A phenylalanine in one of the target's helices sits amid the site considered here, with polar residues on either side of it in the sequence. The target is a DUF4325 domain-containing protein from Fusobacteriia, possibly a single domain of it, and the binder is an antibody Fv. Its structures and binding effects all come from prediction rather than measurement.

Target sequence: MHIIVKNFLELGRDVLYSNIKRNFEKGKKLVLDFRGIDEIDEEFLGETLGRVIEEHNFQAISTQINFINVNNDIKKSIKKLI

Starting Fv: VH: DVKLVESGGGLVKLGGSLKLSCAASGFTFNEYLMSWVRQTPEKRLELVAVIMANSFLDYYPDTVKGRFTISRDNAQNTLYLQMSSLKSEDTALYYCARGTDLPITALEYWGQGTTLTVSS VL: DVVMTQTPLSLPVSLGDQASISCRSSQSVVSTGGNNYLHWYLQKPGQSPKLLIYKASNRASGVPDRFSGSGSGTDFTLKISRVEAEDLGVYFCSQDLYKLITFGGGTKLEIK

A model of the two together, with the target as the first chain:
């Protein structure tokens, strides 16, 4: 499952969270694609990806989600959530 | 079948360096989190490094942070542990381990281990 | 770090006895999703650890139903209803709720 995060910045936090959660809990491998994003609101990231992380554990997230097109600033923000 | 085979252990002097390898087969290596877990002579199990799929992030306990580096070569299905500034408390049997998919996330697959002995 | 404390350290039994091993964590190992990230391993002499029970109460593939796990939060128990010779070895509990996995000190199950 391929999720382009930029497409959800306008759709809202709950829509992105629900898409990640639904596909993750079905056991599907996810690709979270940060193309076109130079900076991301840490609260947005926390209320989406961060909520899914807290509902499970590090090993599950690390196994099921692949992060691509992530610059160093976004990588640091993801590291804080994990 | 998932198979993990560690190698590269040996006898090393205090302050020395050594690189361990783990050959992986039977699964899509680049999709999995990989770990190094050591068992001390006192039989205690300790995680020493973990690396996410595609080397996205890696983590270490404070006991080895700055001295150990985990890495992976996804083209050769091989996990590595570079150890430096070795101390006597690093003497242990070193296991390569992989978690499993949902709903099991635990370390289900372990190799046979490779022994590091640090002599004074 | 989450400290995992196992009791007893040694458990001598006769074959056919029931055995019970306790594991206590210094912090809760329950995710906000309600899963107990507490696992049990058996290490037989000369072998690597083998997963027995995952997420407190679920048997791993191929594990006989005489093994059962229970507990929640910080207090967990592994029970063996009738010990067989193949069950002898060292049992470890482990938590992996947090990214740095920690293990209990082990419980050696041995014949009296």
């Amino acid at each position: 499952m391929h999720i382009i995060v930029k497409n959800f910045l306008e759709l809202g936090r709950d829509v992105l969270y629900s898409n990640i959660k639904r596909n993750f809990e079905k056991g599907k491998k996810l690709v979270l694609d940060f193309r076109g994003i130079d900076e991301i609101d840490e609260e947005f990231l926390g209320e989406t990806l961060g909520r899914v992380i807290e509902e499970h554990n590090f090993q599950a997230i690390s196994t099921q989600i692949n992060f691509i097109n992530v610059n160093n600033d976004i990588k640091k923000s993801i590291k804080k959530l994990i | 079948d998932v198979k993990l085979v560690e190698s590269g252990g040996g006898l090393v002097k205090l302050g020395g360096s050594l690189k361990l390898s783990c050959a992986a087969s039977g699964f899509t290596f680049n999709e999995y989190l990989m770990s190094w877990v050591r068992q001390t002579p006192e039989k205690r199990l300790e995680l020493v490094a973990v690396i996410m799929a595609n080397s996205f992030l890696d983590y270490y306990p404070d006991t080895v942070k700055g001295r150990f580096t985990i890495s992976r070569d996804n083209a050769q299905n091989t996990l590595y542990l570079q150890m430096s500034s070795l101390k006597s408390e690093d003497t242990a049997l070193y296991y390569c381990a992989r978690g499993t998919d949902l709903p099991i996330t635990a370390l289900e697959y372990w190799g046979q281990g490779t022994t590091l002995t640090v002599s004074s | 770090d989450v400290v995992m404390t196992q009791t007893p350290l040694s458990l001598p039994v006769s074959l056919g006895d029931q055995a019970s091993i306790s594991c206590r964590s210094s912090q809760s190992v329950v995710s906000t999703g309600g899963n107990n990230y507490l696992h049990w391993y058996l290490q037989k002499p000369g072998q690597s650890p083998k997963l027995l029970i995952y997420k407190a109460s679920n048997r791993a593939s191929g594990v006989p139903d005489r093994f059962s796990g229970s507990g929640s939060g910080t207090d967990f128990t592994l029970k063996i209803s009738r010990v067989e010779a193949e069950d002898l070895g060292v049992y470890f509990c482990s938590q992996d709720l947090y990214k740095l996995i920690t293990f209990g000190g082990g419980t050696k199950l041995e014949i009296k």

Numbering runs sequentially along each chain. H: and L: mark the binder's heavy and light chains, and residues without a prefix, such as that phenylalanine, F58, belong to the target. Each mutant is made from the current lead and compared with it, beginning with the starting Fv.

## Mutant 1: H:M52L

By the model's reckoning, H:M52L in CDR-H2 is a weaker binder than the current lead. Methionine lies against F58, S62, F67 and I82, whereas leucine reaches only F58 and S62. The pose shifts, and H:N54 loses its hydrogen bond to N66, although new contacts form elsewhere. A shorter, branched side chain probably cannot span this largely hydrophobic patch, so methionine stays.

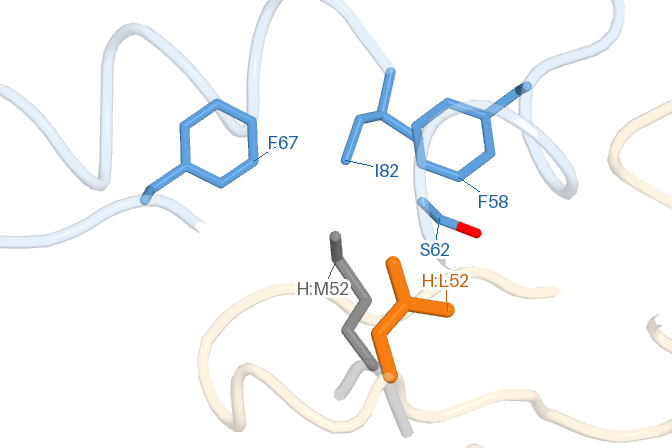
H:M52L beside F58, S62, F67 and I82, with the old side chain gray, the new one orange and target residues blue, as in all close-ups. These views use one predicted model apiece and draw its polar contacts as dashes; a bond that most other predictions lack is treated as absent in the text.

## Mutant 2: L:Y37F

With L:Y37F in CDR-L1, the Fv is predicted to bind about as before. Both rings rest on H56 and N57, which suggests that the hydroxyl adds little. The lead keeps tyrosine.

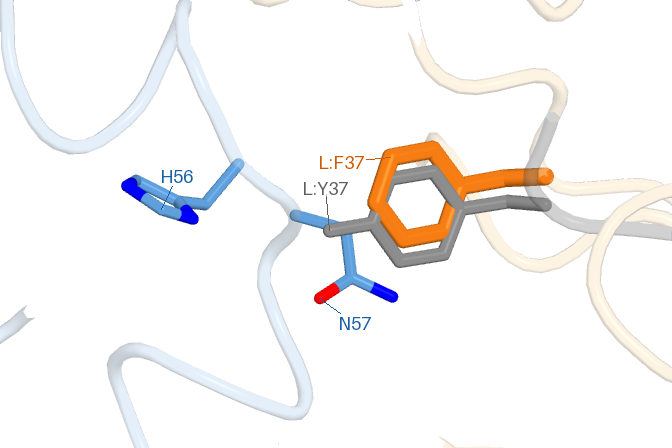
L:Y37F beside H56 and N57.

## Mutant 3: H:Y59R

The CDR-H2 replacement H:Y59R greatly weakens predicted binding and is dropped. Tyrosine covers F58, K79 and I82, but the mutant yields no reliable pose, so its contacts are unknown. Plausibly, a positive charge is ill suited to a spot between hydrophobic groups and a lysine.

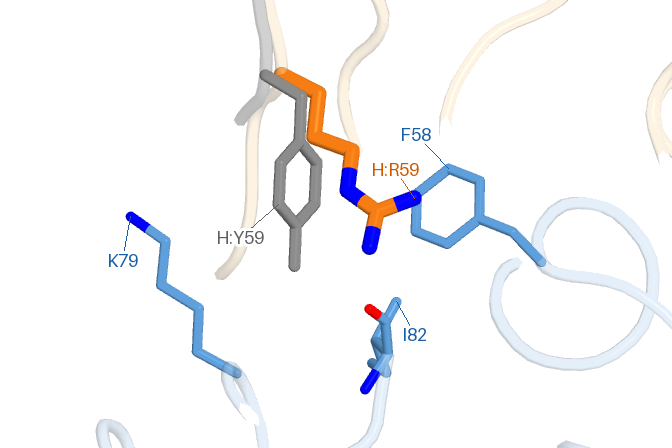
H:Y59R laid onto the earlier design's pose, with F58, K79 and I82.

## Mutant 4: L:T32S

The model rates L:T32S in CDR-L1 about level with the lead. Serine preserves the hydrogen bonds to the main chain of E54 and E55, so threonine's methyl group seems dispensable. Packing moves from E54 to E55, and a salt bridge from H:D101 to K29 disappears without evident cost. Threonine remains.

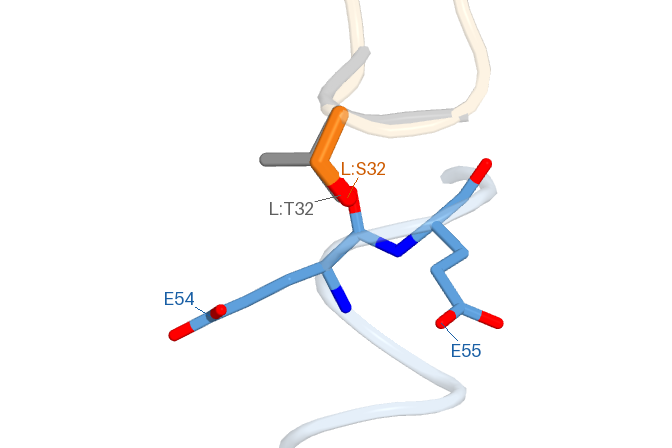
L:T32S beside E54 and E55.

## Mutant 5: L:S31R

Once L:S31R enters CDR-L1, predicted binding loosens. Serine hydrogen-bonds to the backbone of E55 and touches H56. Arginine bonds to the backbone of E54 and H56 and lies along both glutamates, yet forms no salt bridge. Heavy-chain contacts with F58, S62 and T63 are lost, suggesting that its bulk disturbs the wider fit. Serine is retained.

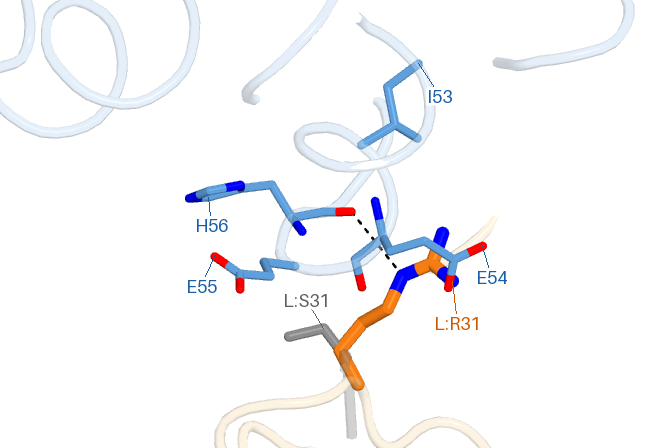
L:S31R beside I53, E54, E55 and H56.

## Mutant 6: L:G33N

In CDR-L1, L:G33N leaves computed binding essentially as it is. Glycine makes a backbone-to-backbone hydrogen bond with E55, while asparagine also bonds to that backbone and leans on the residue. There appears to be room for a side chain but little reward, and the lead is unchanged.

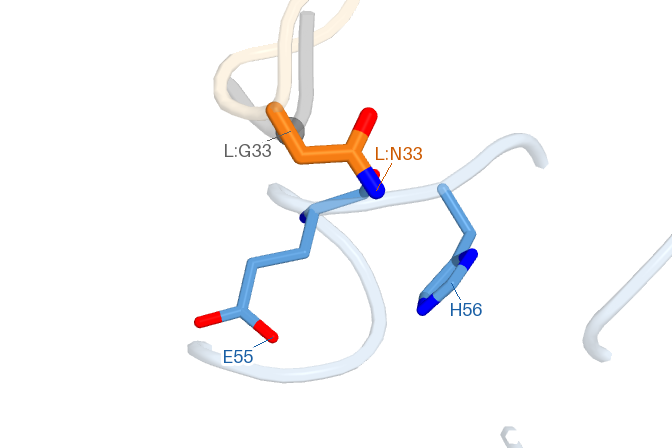
L:G33N beside E55 and H56.

## Mutant 7: H:I104Y

By the model's reckoning, H:I104Y in CDR-H3 binds more strongly and becomes the current lead. Isoleucine makes no steady contact. Tyrosine packs against A60, T63 and Q64, and its backbone hydrogen-bonds to N57 and the backbone of A60. Elsewhere, H:E31 and H:G99 gain backbone bonds to K29 and Q59, while some packing on F58, S62 and T63 is lost. The broad ring probably settles the loop against the helix, putting an idle position to work.

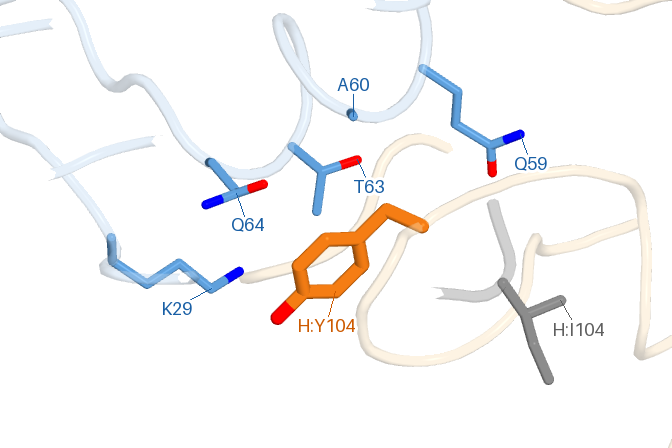
H:I104Y with K29, Q59, A60, T63 and Q64, the old binder laid onto the new pose.

## Mutant 8: H:P103V

With H:P103V in CDR-H3, the Fv is expected to bind far more loosely. Proline only grazes N57 and A60, and valine has no steady contact. However, H:L102 leaves G27, and H:G99 and L:D96 lose their hydrogen bonds to Q59. Proline restricts the backbone and may hold the loop in shape. It stays.

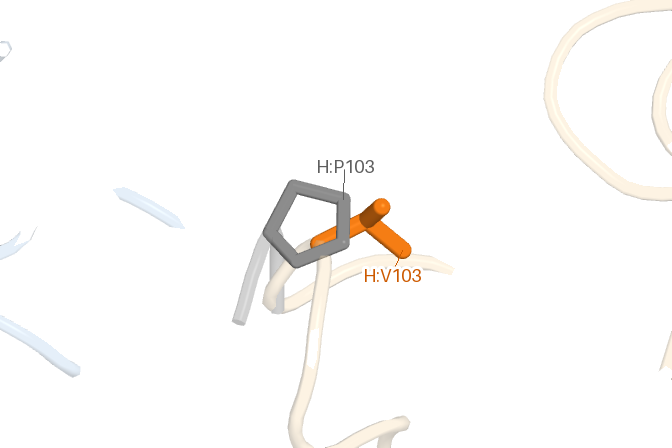
H:P103V, with no target residue close enough to be drawn.

## Mutant 9: H:D58E + L:L97I + L:Y98F

Spanning CDR-H2 and CDR-L3, H:D58E + L:L97I + L:Y98F leaves predicted binding much the same. H:E58 loses a faint contact with K79, and L:F98 brushes F58 as tyrosine does. L:I97 gives up leucine's packing on N57 and backbone bond with F58, while L:D96 gains a backbone bond to N57. These effects may be small or may cancel. None of the replacements is kept.

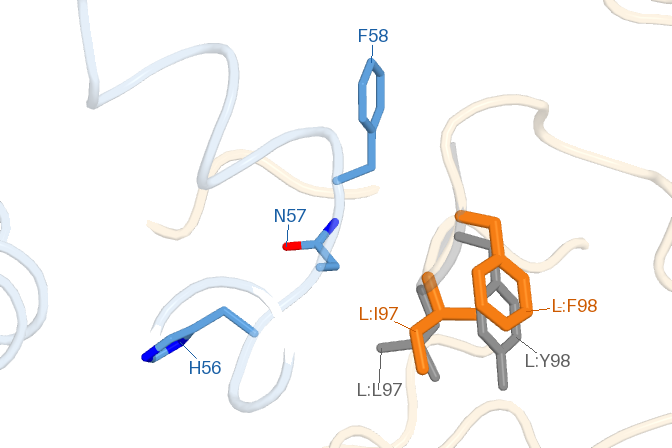
L:L97I and L:Y98F beside H56, N57 and F58.

## Mutant 10: H:L33P + H:Y59F + L:Y98G

The model makes H:L33P + H:Y59F + L:Y98G a stronger binder, and all three replacements pass into the lead. In CDR-H1, proline contacts S62 and T63 where leucine meets F58 and Q59. H:F59 lacks tyrosine's hydrogen bond to the K79 backbone but covers I82 as well as F58 and K79. L:G98 remains marginal to the interface, and H:M52 regains F58 and I82. Closer hydrophobic packing is a likely explanation, though no single replacement can be credited.

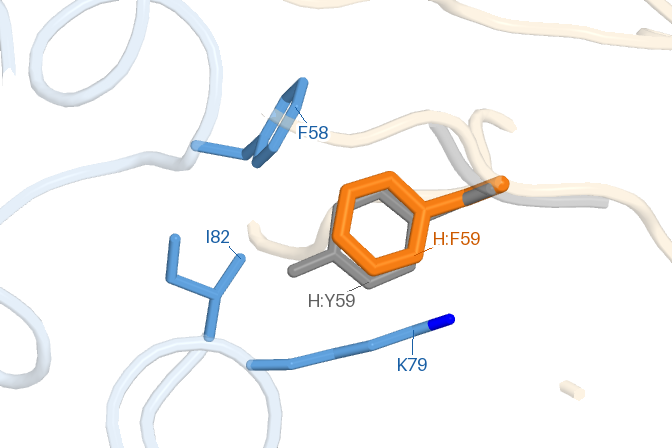
H:Y59F beside F58, K79 and I82.

## Mutant 11: H:M52W

When H:M52W is placed in CDR-H2, modelled binding holds about steady. Tryptophan keeps methionine's contacts with F58, S62, F67 and I82, adds I61 and hydrogen-bonds to the backbone of I65. Set beside the leucine result, this suggests that reaching across the patch matters, while further contacts need not help. Methionine stays.

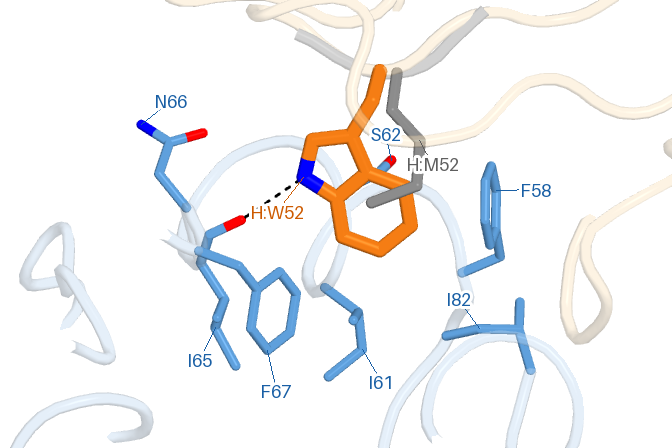
H:M52W beside F58, I61, S62, I65, N66, F67 and I82.

## Mutant 12: L:K99F

The CDR-L3 replacement L:K99F weakens predicted binding. Lysine lies against F58 and hydrogen-bonds to the backbone of I82, the target's last residue. Phenylalanine keeps only F58, and H:D58 gains a backbone bond to K79. Losing all contact with I82 from this position may explain the decline. The mutant is set aside.

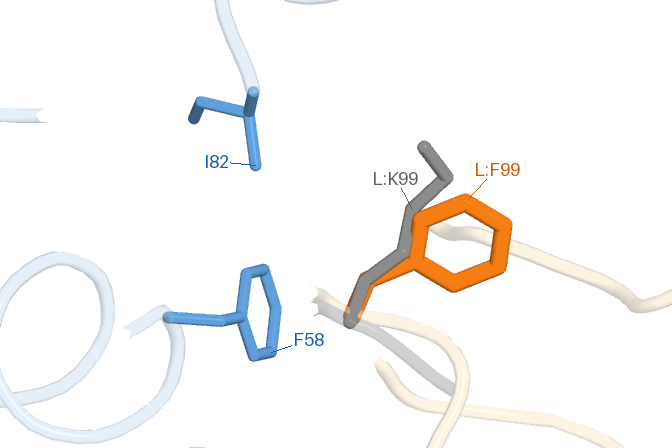
L:K99F beside F58 and I82.

## Mutant 13: H:T105Y

By the model's reckoning, H:T105Y in CDR-H3 binds far more weakly than the lead. Threonine only skims N57 and Q59, whereas tyrosine presses on Q59 and A60. Despite some light-chain gains, H:Y104 loses its bond to N57, H:V50 leaves F58 and H:M52 leaves I82. The added ring seems to displace more useful contacts, so threonine is retained.

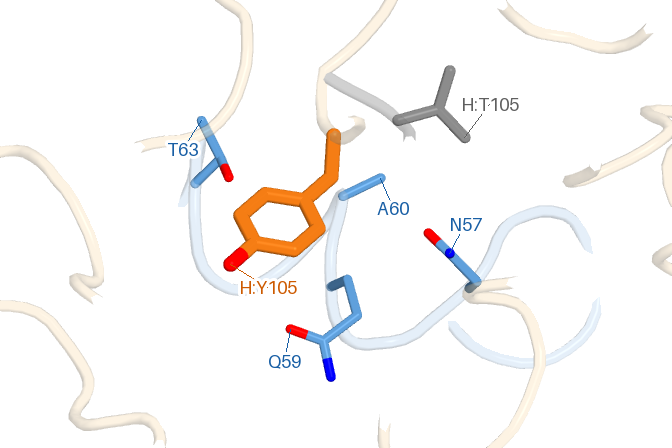
H:T105Y beside N57, Q59, A60 and T63.

## Mutant 14: H:L107P

Once H:L107P enters CDR-H3, predicted binding falls sharply. Leucine scarcely meets Q59, and proline has no steady contact. The larger changes lie elsewhere: H:Y104 loses its backbone bonds to N57 and A60, and H:M52 loses I82. Proline's constrained backbone probably distorts the base of the loop. Leucine stays.

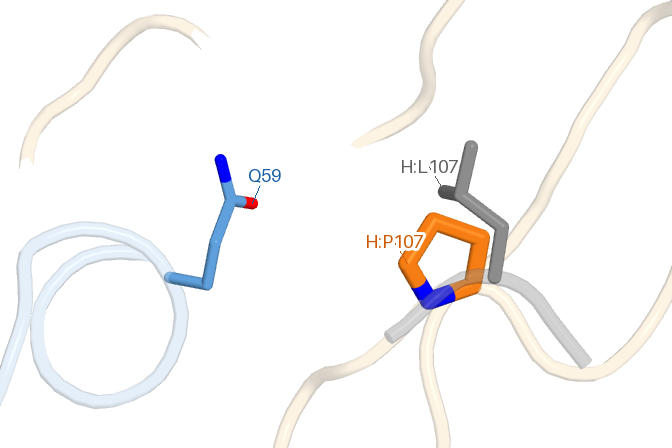
H:L107P beside Q59.

## Mutant 15: H:P33W

In CDR-H1, H:P33W greatly weakens computed binding. Proline fits against S62 and T63, while tryptophan meets Q59 instead. New bonds to N57 appear, but H:Y104 loses its own, and H:V50 and H:M52 part from F58 and I82, respectively. The indole is probably too large for a space that accepts leucine or proline. The lead keeps proline.

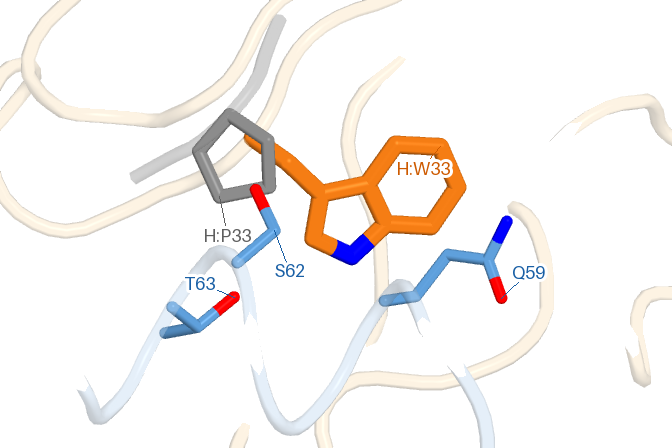
H:P33W beside Q59, S62 and T63.

## Mutant 16: L:K99P

The model judges L:K99P in CDR-L3 a stronger binder, and it becomes the lead. Proline gives up lysine's hydrogen bond to I82 but packs against both F58 and I82, while H:M52 loses I82. H:D58 gains a backbone bond to K79, as it also does with L:K99F, so that bond alone cannot explain the improvement. A compact ring that reaches both hydrophobic residues, and perhaps stiffens the loop, is the likelier reason.

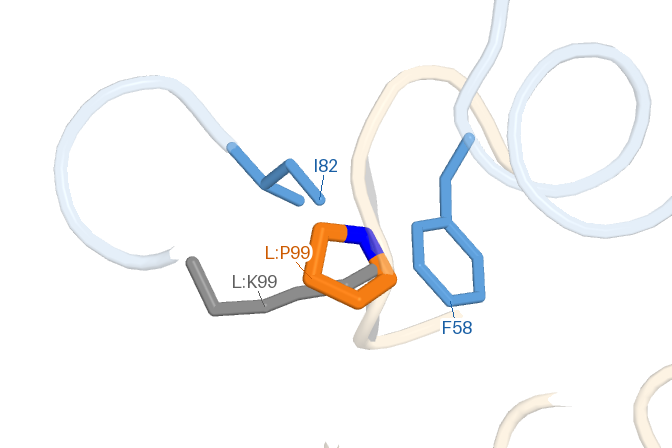
L:K99P beside F58 and I82.

## What the target asks of a binder

The best design carries H:L33P + H:Y59F + H:I104Y + L:Y98G + L:K99P. It has a confidently modelled interface and is predicted to bind far better than the starting Fv.

Final Fv: VH: DVKLVESGGGLVKLGGSLKLSCAASGFTFNEYPMSWVRQTPEKRLELVAVIMANSFLDFYPDTVKGRFTISRDNAQNTLYLQMSSLKSEDTALYYCARGTDLPYTALEYWGQGTTLTVSS VL: DVVMTQTPLSLPVSLGDQASISCRSSQSVVSTGGNNYLHWYLQKPGQSPKLLIYKASNRASGVPDRFSGSGSGTDFTLKISRVEAEDLGVYFCSQDLGPLITFGGGTKLEIK

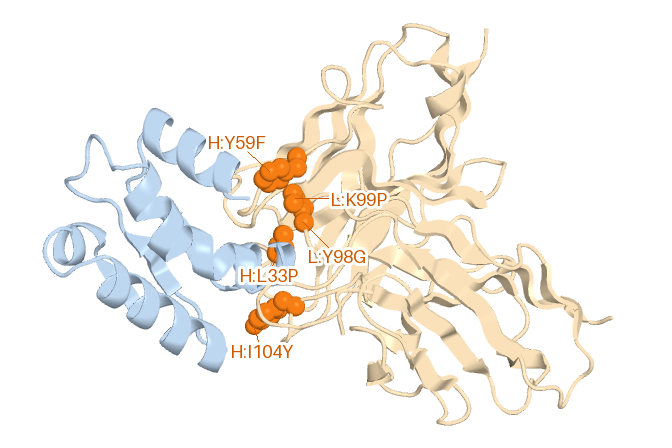
The whole final complex, with the target pale blue, the binder pale orange and side chains that differ from the start as orange spheres.

The predictions favor nonpolar cover for F58, F67 and I82: a side chain with reach at H:52 (methionine or tryptophan), an aromatic ring at H:59 and a compact proline at L:99. H:V50 and H:F56 extend this cover, though neither is varied here. Along the helix from A60 to Q64, they favor tyrosine at H:104, with its backbone bonds intact, and a modest side chain at H:33. At the polar edge from E54 to N57, they favor small residues at L:31 and L:32 that hydrogen-bond to the target's main chain, with either tyrosine or phenylalanine at L:37.

They disfavor arginine at H:59 or L:31, leucine at H:52, and large rings at H:33, H:105 or L:99. They also favor leaving H:P103 and H:L107 alone, since these residues hardly meet the target yet appear to support the loop that does.